Side-chain replacements in an antibody Fv against an Agrobacterium KTSC domain protein

The site on this KTSC domain-containing protein from Agrobacterium posed a mixed chemical problem. Aromatic and aliphatic side chains lay beside an acidic stretch and a serine-rich loop, so an antibody had to cover nonpolar surface while finding partners for the polar groups it took away from water.

Target sequence: MIIKETDRFLKTEEEHEVYVIYWVDGVRHYYIIPKGFDGFSARRDRDNISVVDNRISKGFRLIRSSSGNDMLLHEALLEGDLLDRLLEPQDPEAVQEFKKKLELNDEKPALF

Starting Fv: VH: QVQLQQSGAELVKPGASVKLSCKASGYTSTSGAMNWVRQRPEQGLEWIGWIRPSSGSTQYNEKFKGKATLTTDTSSSTAYMQLSRLTSEDSAVYFCARRSFLEDGTYWGQGTLVTVSA VL: DIVMTQSPATLSVTPGDRVSLSCRASQSINNYLHWYQQKSHESPRLLIKYMSIRVSGIPSRFSGSGSGSDFTLSINSVEPEDVGVYYCQNTYGRTSTFGAGTKLELK

Structure prediction before any mutation:
Amino acid sequence: MIIKETDRFLKTEEEHEVYVIYWVDGVRHYYIIPKGFDGFSARRDRDNISVVDNRISKGFRLIRSSSGNDMLLHEALLEGDLLDRLLEPQDPEAVQEFKKKLELNDEKPALF
Amino acid sequence: QVQLQQSGAELVKPGASVKLSCKASGYTSTSGAMNWVRQRPEQGLEWIGWIRPSSGSTQYNEKFKGKATLTTDTSSSTAYMQLSRLTSEDSAVYFCARRSFLEDGTYWGQGTLVTVSA
Amino acid sequence: DIVMTQSPATLSVTPGDRVSLSCRASQSINNYLHWYQQKSHESPRLLIKYMSIRVSGIPSRFSGSGSGSDFTLSINSVEPEDVGVYYCQNTYGRTSTFGAGTKLELK
């Protein structure tokens, strides 16, 4: 999934790949990795956000948080402590570790 | 549920050291970092530092470098903070606190009162 | 070091009032801003995480908003049990800082 974010002050647009969708009180929160950032940043679904690619890549899993909120996230984030290291406290090595796992997952042959 | 149980109150003399403990239970991984926070009487919250149990890595508030030392024992799920060269300004309640993204909250210990008195 | 500035220091309210508590960071911290409530003789309680996400079990009268350095906690109708001190926390990058707190009290 790819979203487009508009900055009304700078009149710019940025596209972001989405790695987590978290529904809180029926509102989507998109987790992205901004350019030059060492982890995730959340974007609440608002009028400056639009979905420009609605396809969900293979390897995403639907789970429920301990609070009962639905989450859609890539399965690589469920390995070890990678999800927390992308959030806080951020581990600068976590972004590269995550991207490497995404590349390996995309290269896996279909079972059929 | 995650529960954080802290060690009991400490009464110590100026110049002494104390080692506080925070035992975690009720979670399935070592993910997240254990944070330590000071609250002096009628004052706000001060972040001291964190330790990541999975790696032993730490980060400190500059104000507490040389004052606080954070360690863990993963076999007992216990985090420790040693406070050195105590003065009356170190008299406070000390909290441990932990958040993990899949756990929908920040879990706080009950606090440990440290009193530094001549 | 990122300094978090909370205002006002004290807010005297009547039940039913709509109130806003301000928290300002000395630099952009993206959405790495969390709000806590601390009642007398208790540990802090997380209300809002990542600027605007209400934690499960927190009443819908609480909401968070803002931008990279300027943040607001809103209570749209204050209840008597909301008395306490409210802290914002920055967790941007590898360090953390708290604001000095806003005390919410009844008139």

All structures and binding changes here were computed, and none was measured at the bench. Residues were numbered sequentially along each chain, not by an antibody scheme.

The first design, heavy-chain R52E, replaced an arginine that lay against target P89 and hydrogen-bonded to its backbone. Set against the starting Fv, its predicted binding was far inferior. No reliable pose emerged, though the new carboxylate may have been repelled by the acidic surface nearby.

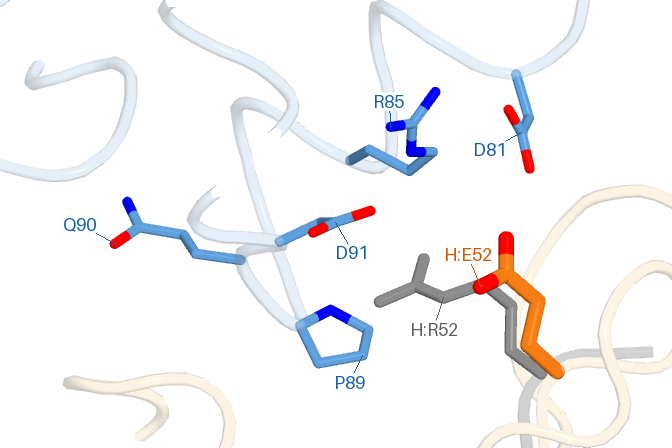
Heavy-chain R52E, overlaid on the earlier pose near target D81, R85 and P89, with the old side chain gray, the new one orange and target residues blue. Here and below, any dashes link polar atoms that lie close in one sampled model; some don't hold up in repeat predictions, and the text doesn't count them.

Heavy-chain D104H was paired with light-chain Y32P. The aspartate had hydrogen-bonded to target Y22, S66 and S67, and the tyrosine had touched target F37, F40, L87 and Q90. Modelled in complex, the variant seemed a weaker binder. The histidine only grazed target S66 and the proline held no lasting contact, so either loss could have been responsible.

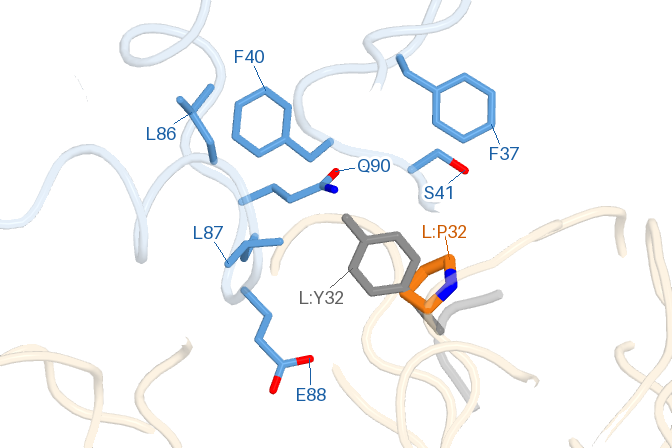
Light-chain Y32P with target F37, F40, L87 and Q90.

Light-chain Y32K changed that same tyrosine alone. Predicted binding came out stronger than for the starting Fv, and this design became the current lead. The lysine kept the hydrogen bond to the target F40 backbone and still rested on target L87, but several other contacts disappeared. The contacts did not explain the gain, although a positive charge may have suited the acidic surroundings.

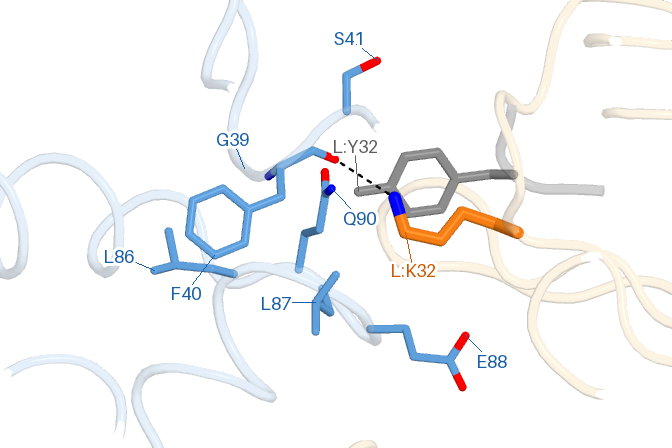
Light-chain Y32K with target F40, L87, E88 and Q90.

Heavy-chain R99V came with light-chain S52G. The arginine had formed a salt bridge with target E88, while the serine had only brushed target V24, D25 and H29. Against the current lead, the variant was a far weaker predicted binder. The valine still touched target E88, the glycine had no steady partner, and the pose shifted, with heavy-chain F101 leaving target Y22 and M71. Losing the charge pair was a plausible cause, though it was not tested alone.

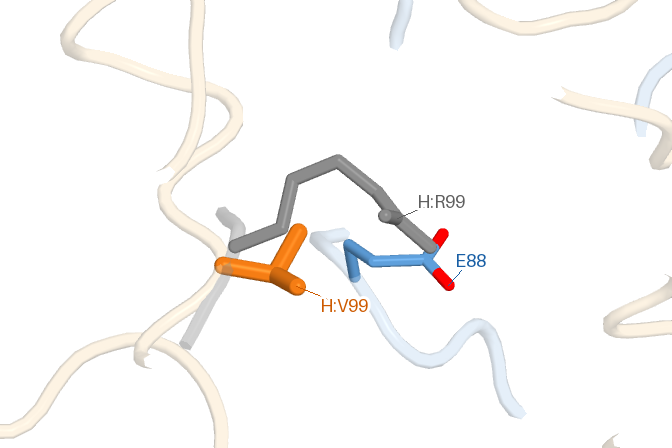
Heavy-chain R99V beside target E88, with the old binder overlaid on the new pose.

Light-chain I53M and R94W replaced an isoleucine lying on target Y22 and V24 and an arginine touching target P92 and the Q90 backbone. In their presence, modelled binding appeared greatly diminished. The pose moved, leaving the methionine on target Y22 and the tryptophan on target P92, without the hydrogen bond to Q90. The bulky ring may have fitted that loop poorly, but the two effects could not be separated.

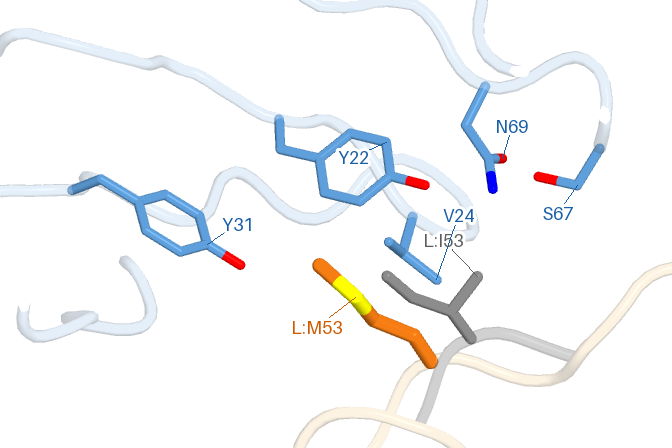
Light-chain I53M with target Y22, V24 and Y31.

Light-chain N30D and R54K changed an asparagine hydrogen-bonded to target S41 and the A42 backbone, and an arginine at the fringe of target S67. Predicted binding was indistinguishable from that of the current lead, which was kept. The aspartate preserved those hydrogen bonds and the lysine stayed peripheral, probably explaining the tolerance.

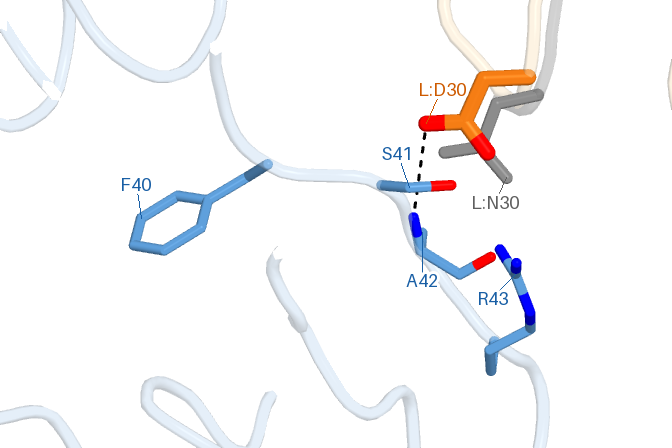
Light-chain N30D with target S41, A42 and R43.

Heavy-chain D104R was combined with light-chain S56H. The aspartate had hydrogen-bonded to target S66 and S67, whereas the serine scarcely reached S66. Modelled with the target, this variant seemed a much weaker binder. It could not be placed with confidence, so a poor fit of the long, cationic arginine against the serine loop remained a guess.

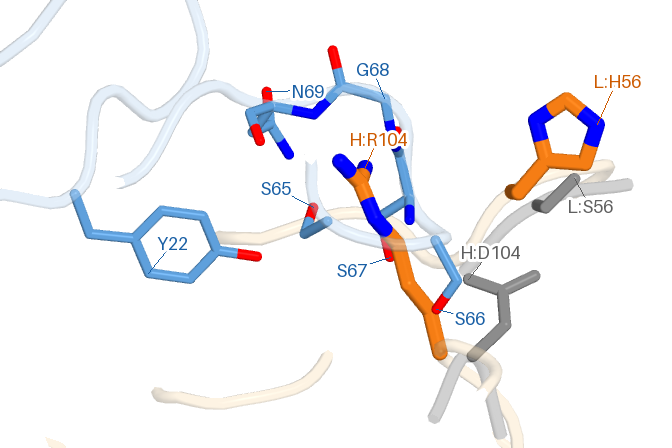
Heavy-chain D104R and light-chain S56H, overlaid on the earlier pose near target Y22, S66 and S67.

Heavy-chain D104E lengthened the same loop-binding aspartate by one methylene and kept its charge. Predicted binding came out far weaker than for the current lead. The glutamate hydrogen-bonded to target Y22, S65 and S67, but light-chain N30 and N31 lost contacts around target S41 and A42. Accommodating the extra length may have disturbed the fit elsewhere.

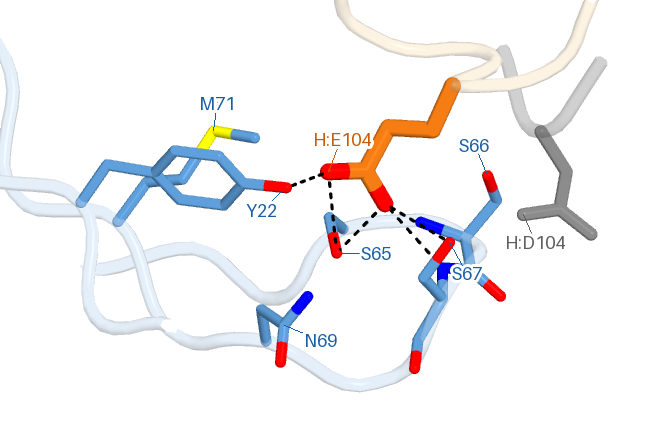
Heavy-chain D104E with target Y22, S65 and S67.

Light-chain S56Q replaced the serine that skimmed target S66. The variant was predicted to be an equivalent binder and was not carried forward. The glutamine also only skimmed that residue, suggesting a position too peripheral to contribute much.

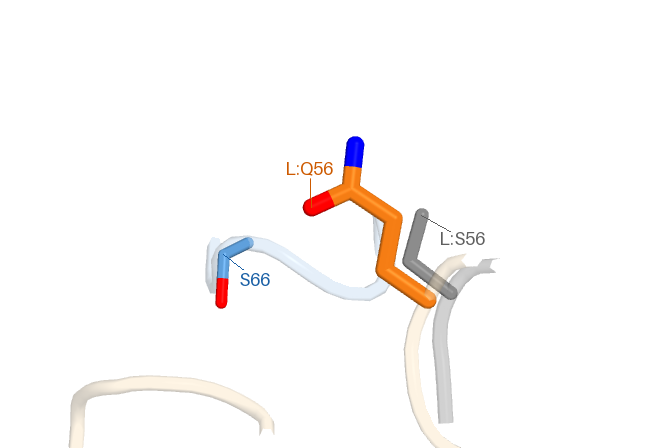
Light-chain S56Q with target S66.

Light-chain N31D and R94Q came next. The asparagine had hydrogen-bonded to target Y31 and touched A42, and the arginine had contacted target Q90 and P92. With both replacements, computed binding appeared enhanced, and they joined light-chain Y32K in the current lead. The aspartate lay against target S41 and bonded to the A42 backbone, while the glutamine kept the bond to the target Q90 backbone. Heavy-chain F101 also reached target V20, and heavy-chain L102 paired backbones with target S66. Better backbone hydrogen bonding may have helped, but neither replacement could be credited alone.

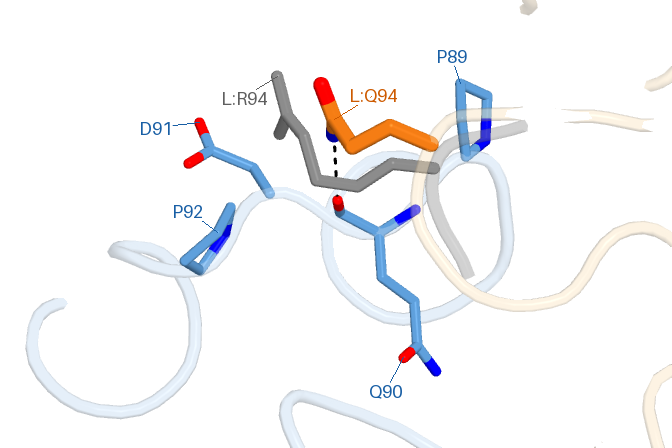
Light-chain R94Q with target P89, Q90, D91 and P92.

Heavy-chain S54D and light-chain N30G replaced a serine hydrogen-bonded to target D81 and an asparagine touching target F37 and S41. Set against the current lead, predicted binding was far inferior. The new aspartate sat close to target D81, and the glycine made no stable contact. Repulsion between the carboxylates probably contributed, perhaps along with the loss of the asparagine.

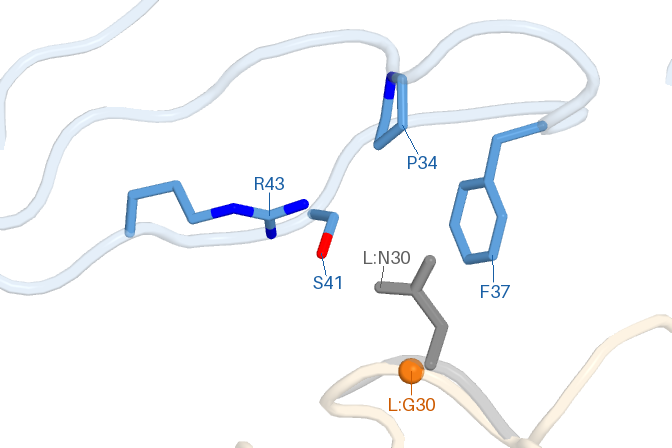
Light-chain N30G with target F37, S41 and R43.

Heavy-chain S31G was paired with light-chain I53M. The serine had touched target D81 and hydrogen-bonded to D84, while the isoleucine now rested on target H29. The modelled variant seemed a stronger binder and became the current lead. The glycine made little contact, but the methionine spanned target Y22, V24 and H29, and light-chain R54 formed a salt bridge with target D25. A flexible nonpolar chain plausibly covered this patch better, though the methionine was never tested alone and had fared differently alongside light-chain R94W.

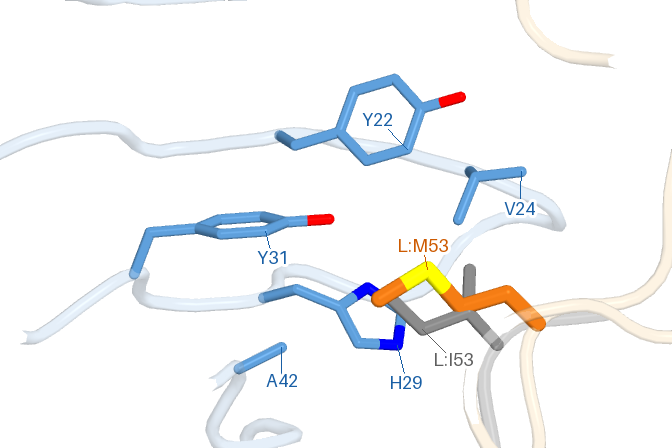
Light-chain I53M with target Y22, V24 and H29.

Heavy-chain R99L and E103P replaced the arginine paired with target E88 and a glutamate whose backbone bonded to target S66. Predicted binding came out far weaker than for the current lead. The leucine found no steady partner, the proline settled against target Y22, N69 and M71, and heavy-chain F101 lost target V20 and Y31. The new packing apparently could not offset a missing salt bridge and a rearranged loop.

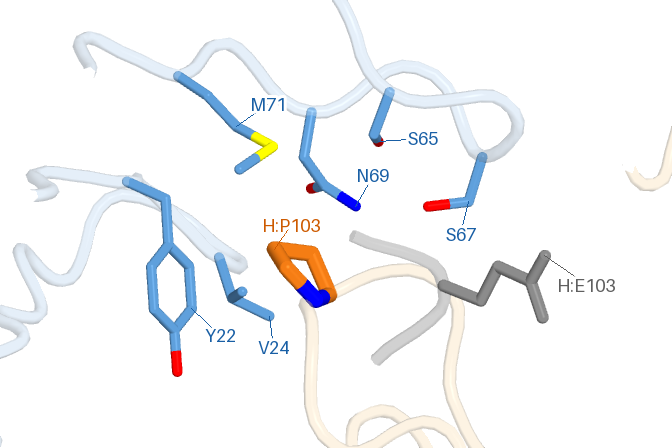
Heavy-chain E103P near target Y22, N69 and M71, with the old binder overlaid on the new pose.

Light-chain N30D and V55L changed the asparagine on target F37 and S41 and a valine with no consistent target contact. The variant was an equivalent binder by prediction, so the current lead stood. The aspartate kept the same partners and the leucine stayed out of contact, which probably left little to change.

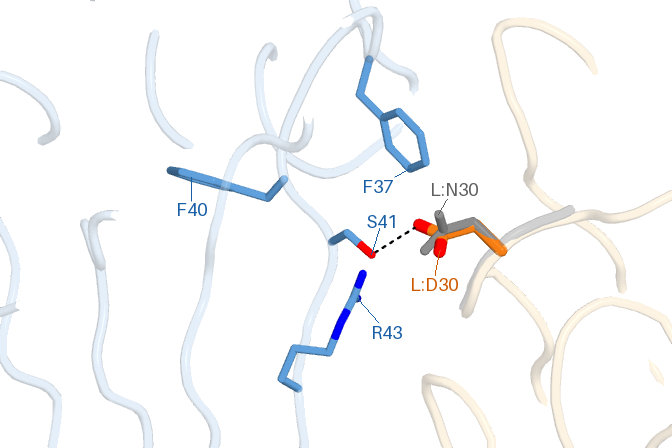
Light-chain N30D with target F37, F40 and S41.

Heavy-chain D104F replaced an aspartate that by now hydrogen-bonded to target Y22, S65, S67 and N69 and to the loop backbone. In its presence, modelled binding appeared sharply diminished. The phenylalanine merely grazed target S66, and heavy-chain R52 lost its packing on target P89 and sat near the like-charged R85. The ring could not sustain the polar network, which likely unsettled the wider interface.

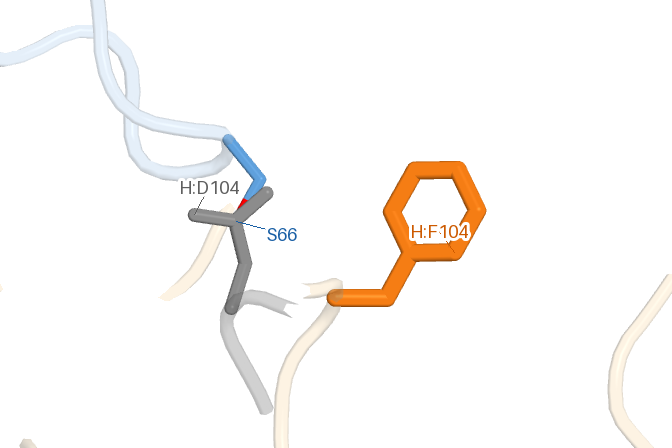
Heavy-chain D104F near target S66, with the old binder overlaid on the new pose.

Heavy-chain R99S and light-chain K32L replaced the partner of target E88 and a lysine touching target F37 and the F40 backbone. Compared with the current lead, predicted binding was inferior. The serine held no contact, and the leucine only brushed target L87 and Q90. Each replacement removed a positive charge and a polar interaction, so either may have mattered.

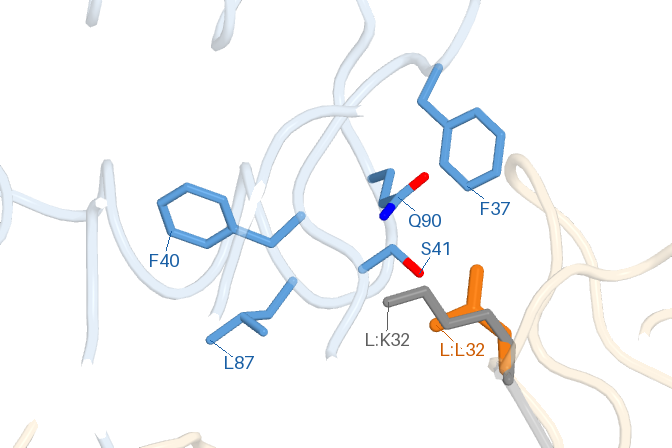
Light-chain K32L with target F37, F40, L87 and Q90.

Light-chain N30D and Q94R changed the asparagine on target F37 and S41 and the glutamine bonded to the target Q90 backbone. In the modelled complex, the variant seemed no different as a binder, and it was not kept. The aspartate preserved the local contacts, while the arginine hardly engaged target Q90, D91 and P92. This suggested that the glutamine was not essential in this background.

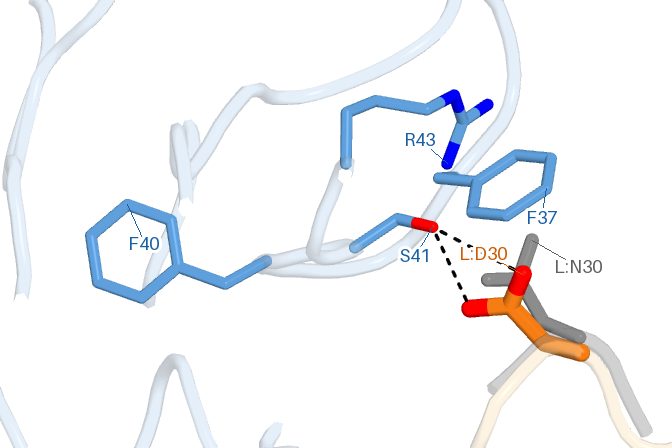
Light-chain N30D with target F37, S41 and R43.

Heavy-chain G31L and D104P replaced the glycine near target D81 and D84 and the aspartate bonded to the target's serine loop. Predicted binding came out about equal to that of the current lead, which was retained. The pose shifted, with the leucine grazing target D81, the proline resting on target S66 and light-chain N30 gaining contacts with target S41 and A42. The new pose may have compensated, but the contacts did not clearly explain why losing the aspartate was tolerated here.

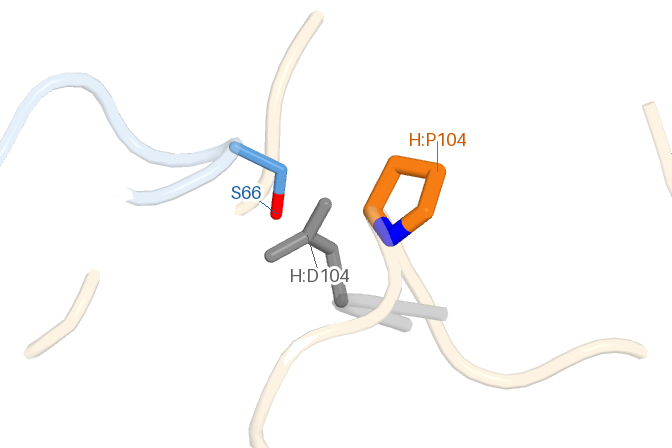
Heavy-chain D104P near target S66, with the old binder overlaid on the new pose.

The best design overall carried heavy-chain S31G and light-chain N31D, Y32K, I53M and R94Q. It was predicted to bind far better than the starting Fv, with a confidently modelled interface.

Final Fv: VH: QVQLQQSGAELVKPGASVKLSCKASGYTSTGGAMNWVRQRPEQGLEWIGWIRPSSGSTQYNEKFKGKATLTTDTSSSTAYMQLSRLTSEDSAVYFCARRSFLEDGTYWGQGTLVTVSA VL: DIVMTQSPATLSVTPGDRVSLSCRASQSINDKLHWYQQKSHESPRLLIKYMSMRVSGIPSRFSGSGSGSDFTLSINSVEPEDVGVYYCQNTYGQTSTFGAGTKLELK

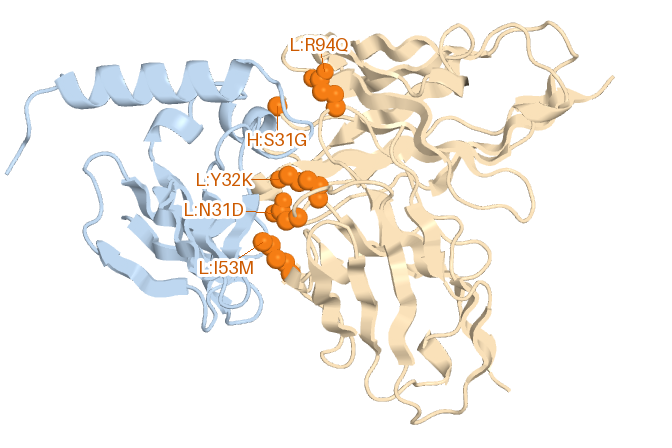
The whole final complex, with the target pale blue, the binder pale orange and side chains that differ from the start as orange spheres.

The predictions favored a nonpolar center surrounded by well-matched polar groups. Heavy-chain F101 and L102, never varied, covered the patch around target M71 and L83. Around them, the favored heavy-chain residues were arginine at 99 for target E88, arginine at 52 against target P89, a neutral serine at 54 beside target D81, and a short aspartate at 104 for the serine loop.

On the light chain, the predictions favored lysine at 32 by the target F40 backbone, the only gain traced to a single replacement. Aspartate at 31, glutamine at 94 and methionine at 53, the last over target Y22, V24 and H29, were favored only within paired changes, as was heavy-chain G31. Light-chain 30 accepted asparagine or aspartate, and modest changes at light-chain 54 to 56 made little difference.

The predictions disfavored designs that placed carboxylates at heavy-chain 52 or 54, gave up heavy-chain R99, or included tryptophan at light-chain 94, although only the change at 52 was tested alone. They also disfavored larger side chains at heavy-chain 104, even glutamate. Proline was tolerated there, but with a second replacement and a shifted pose.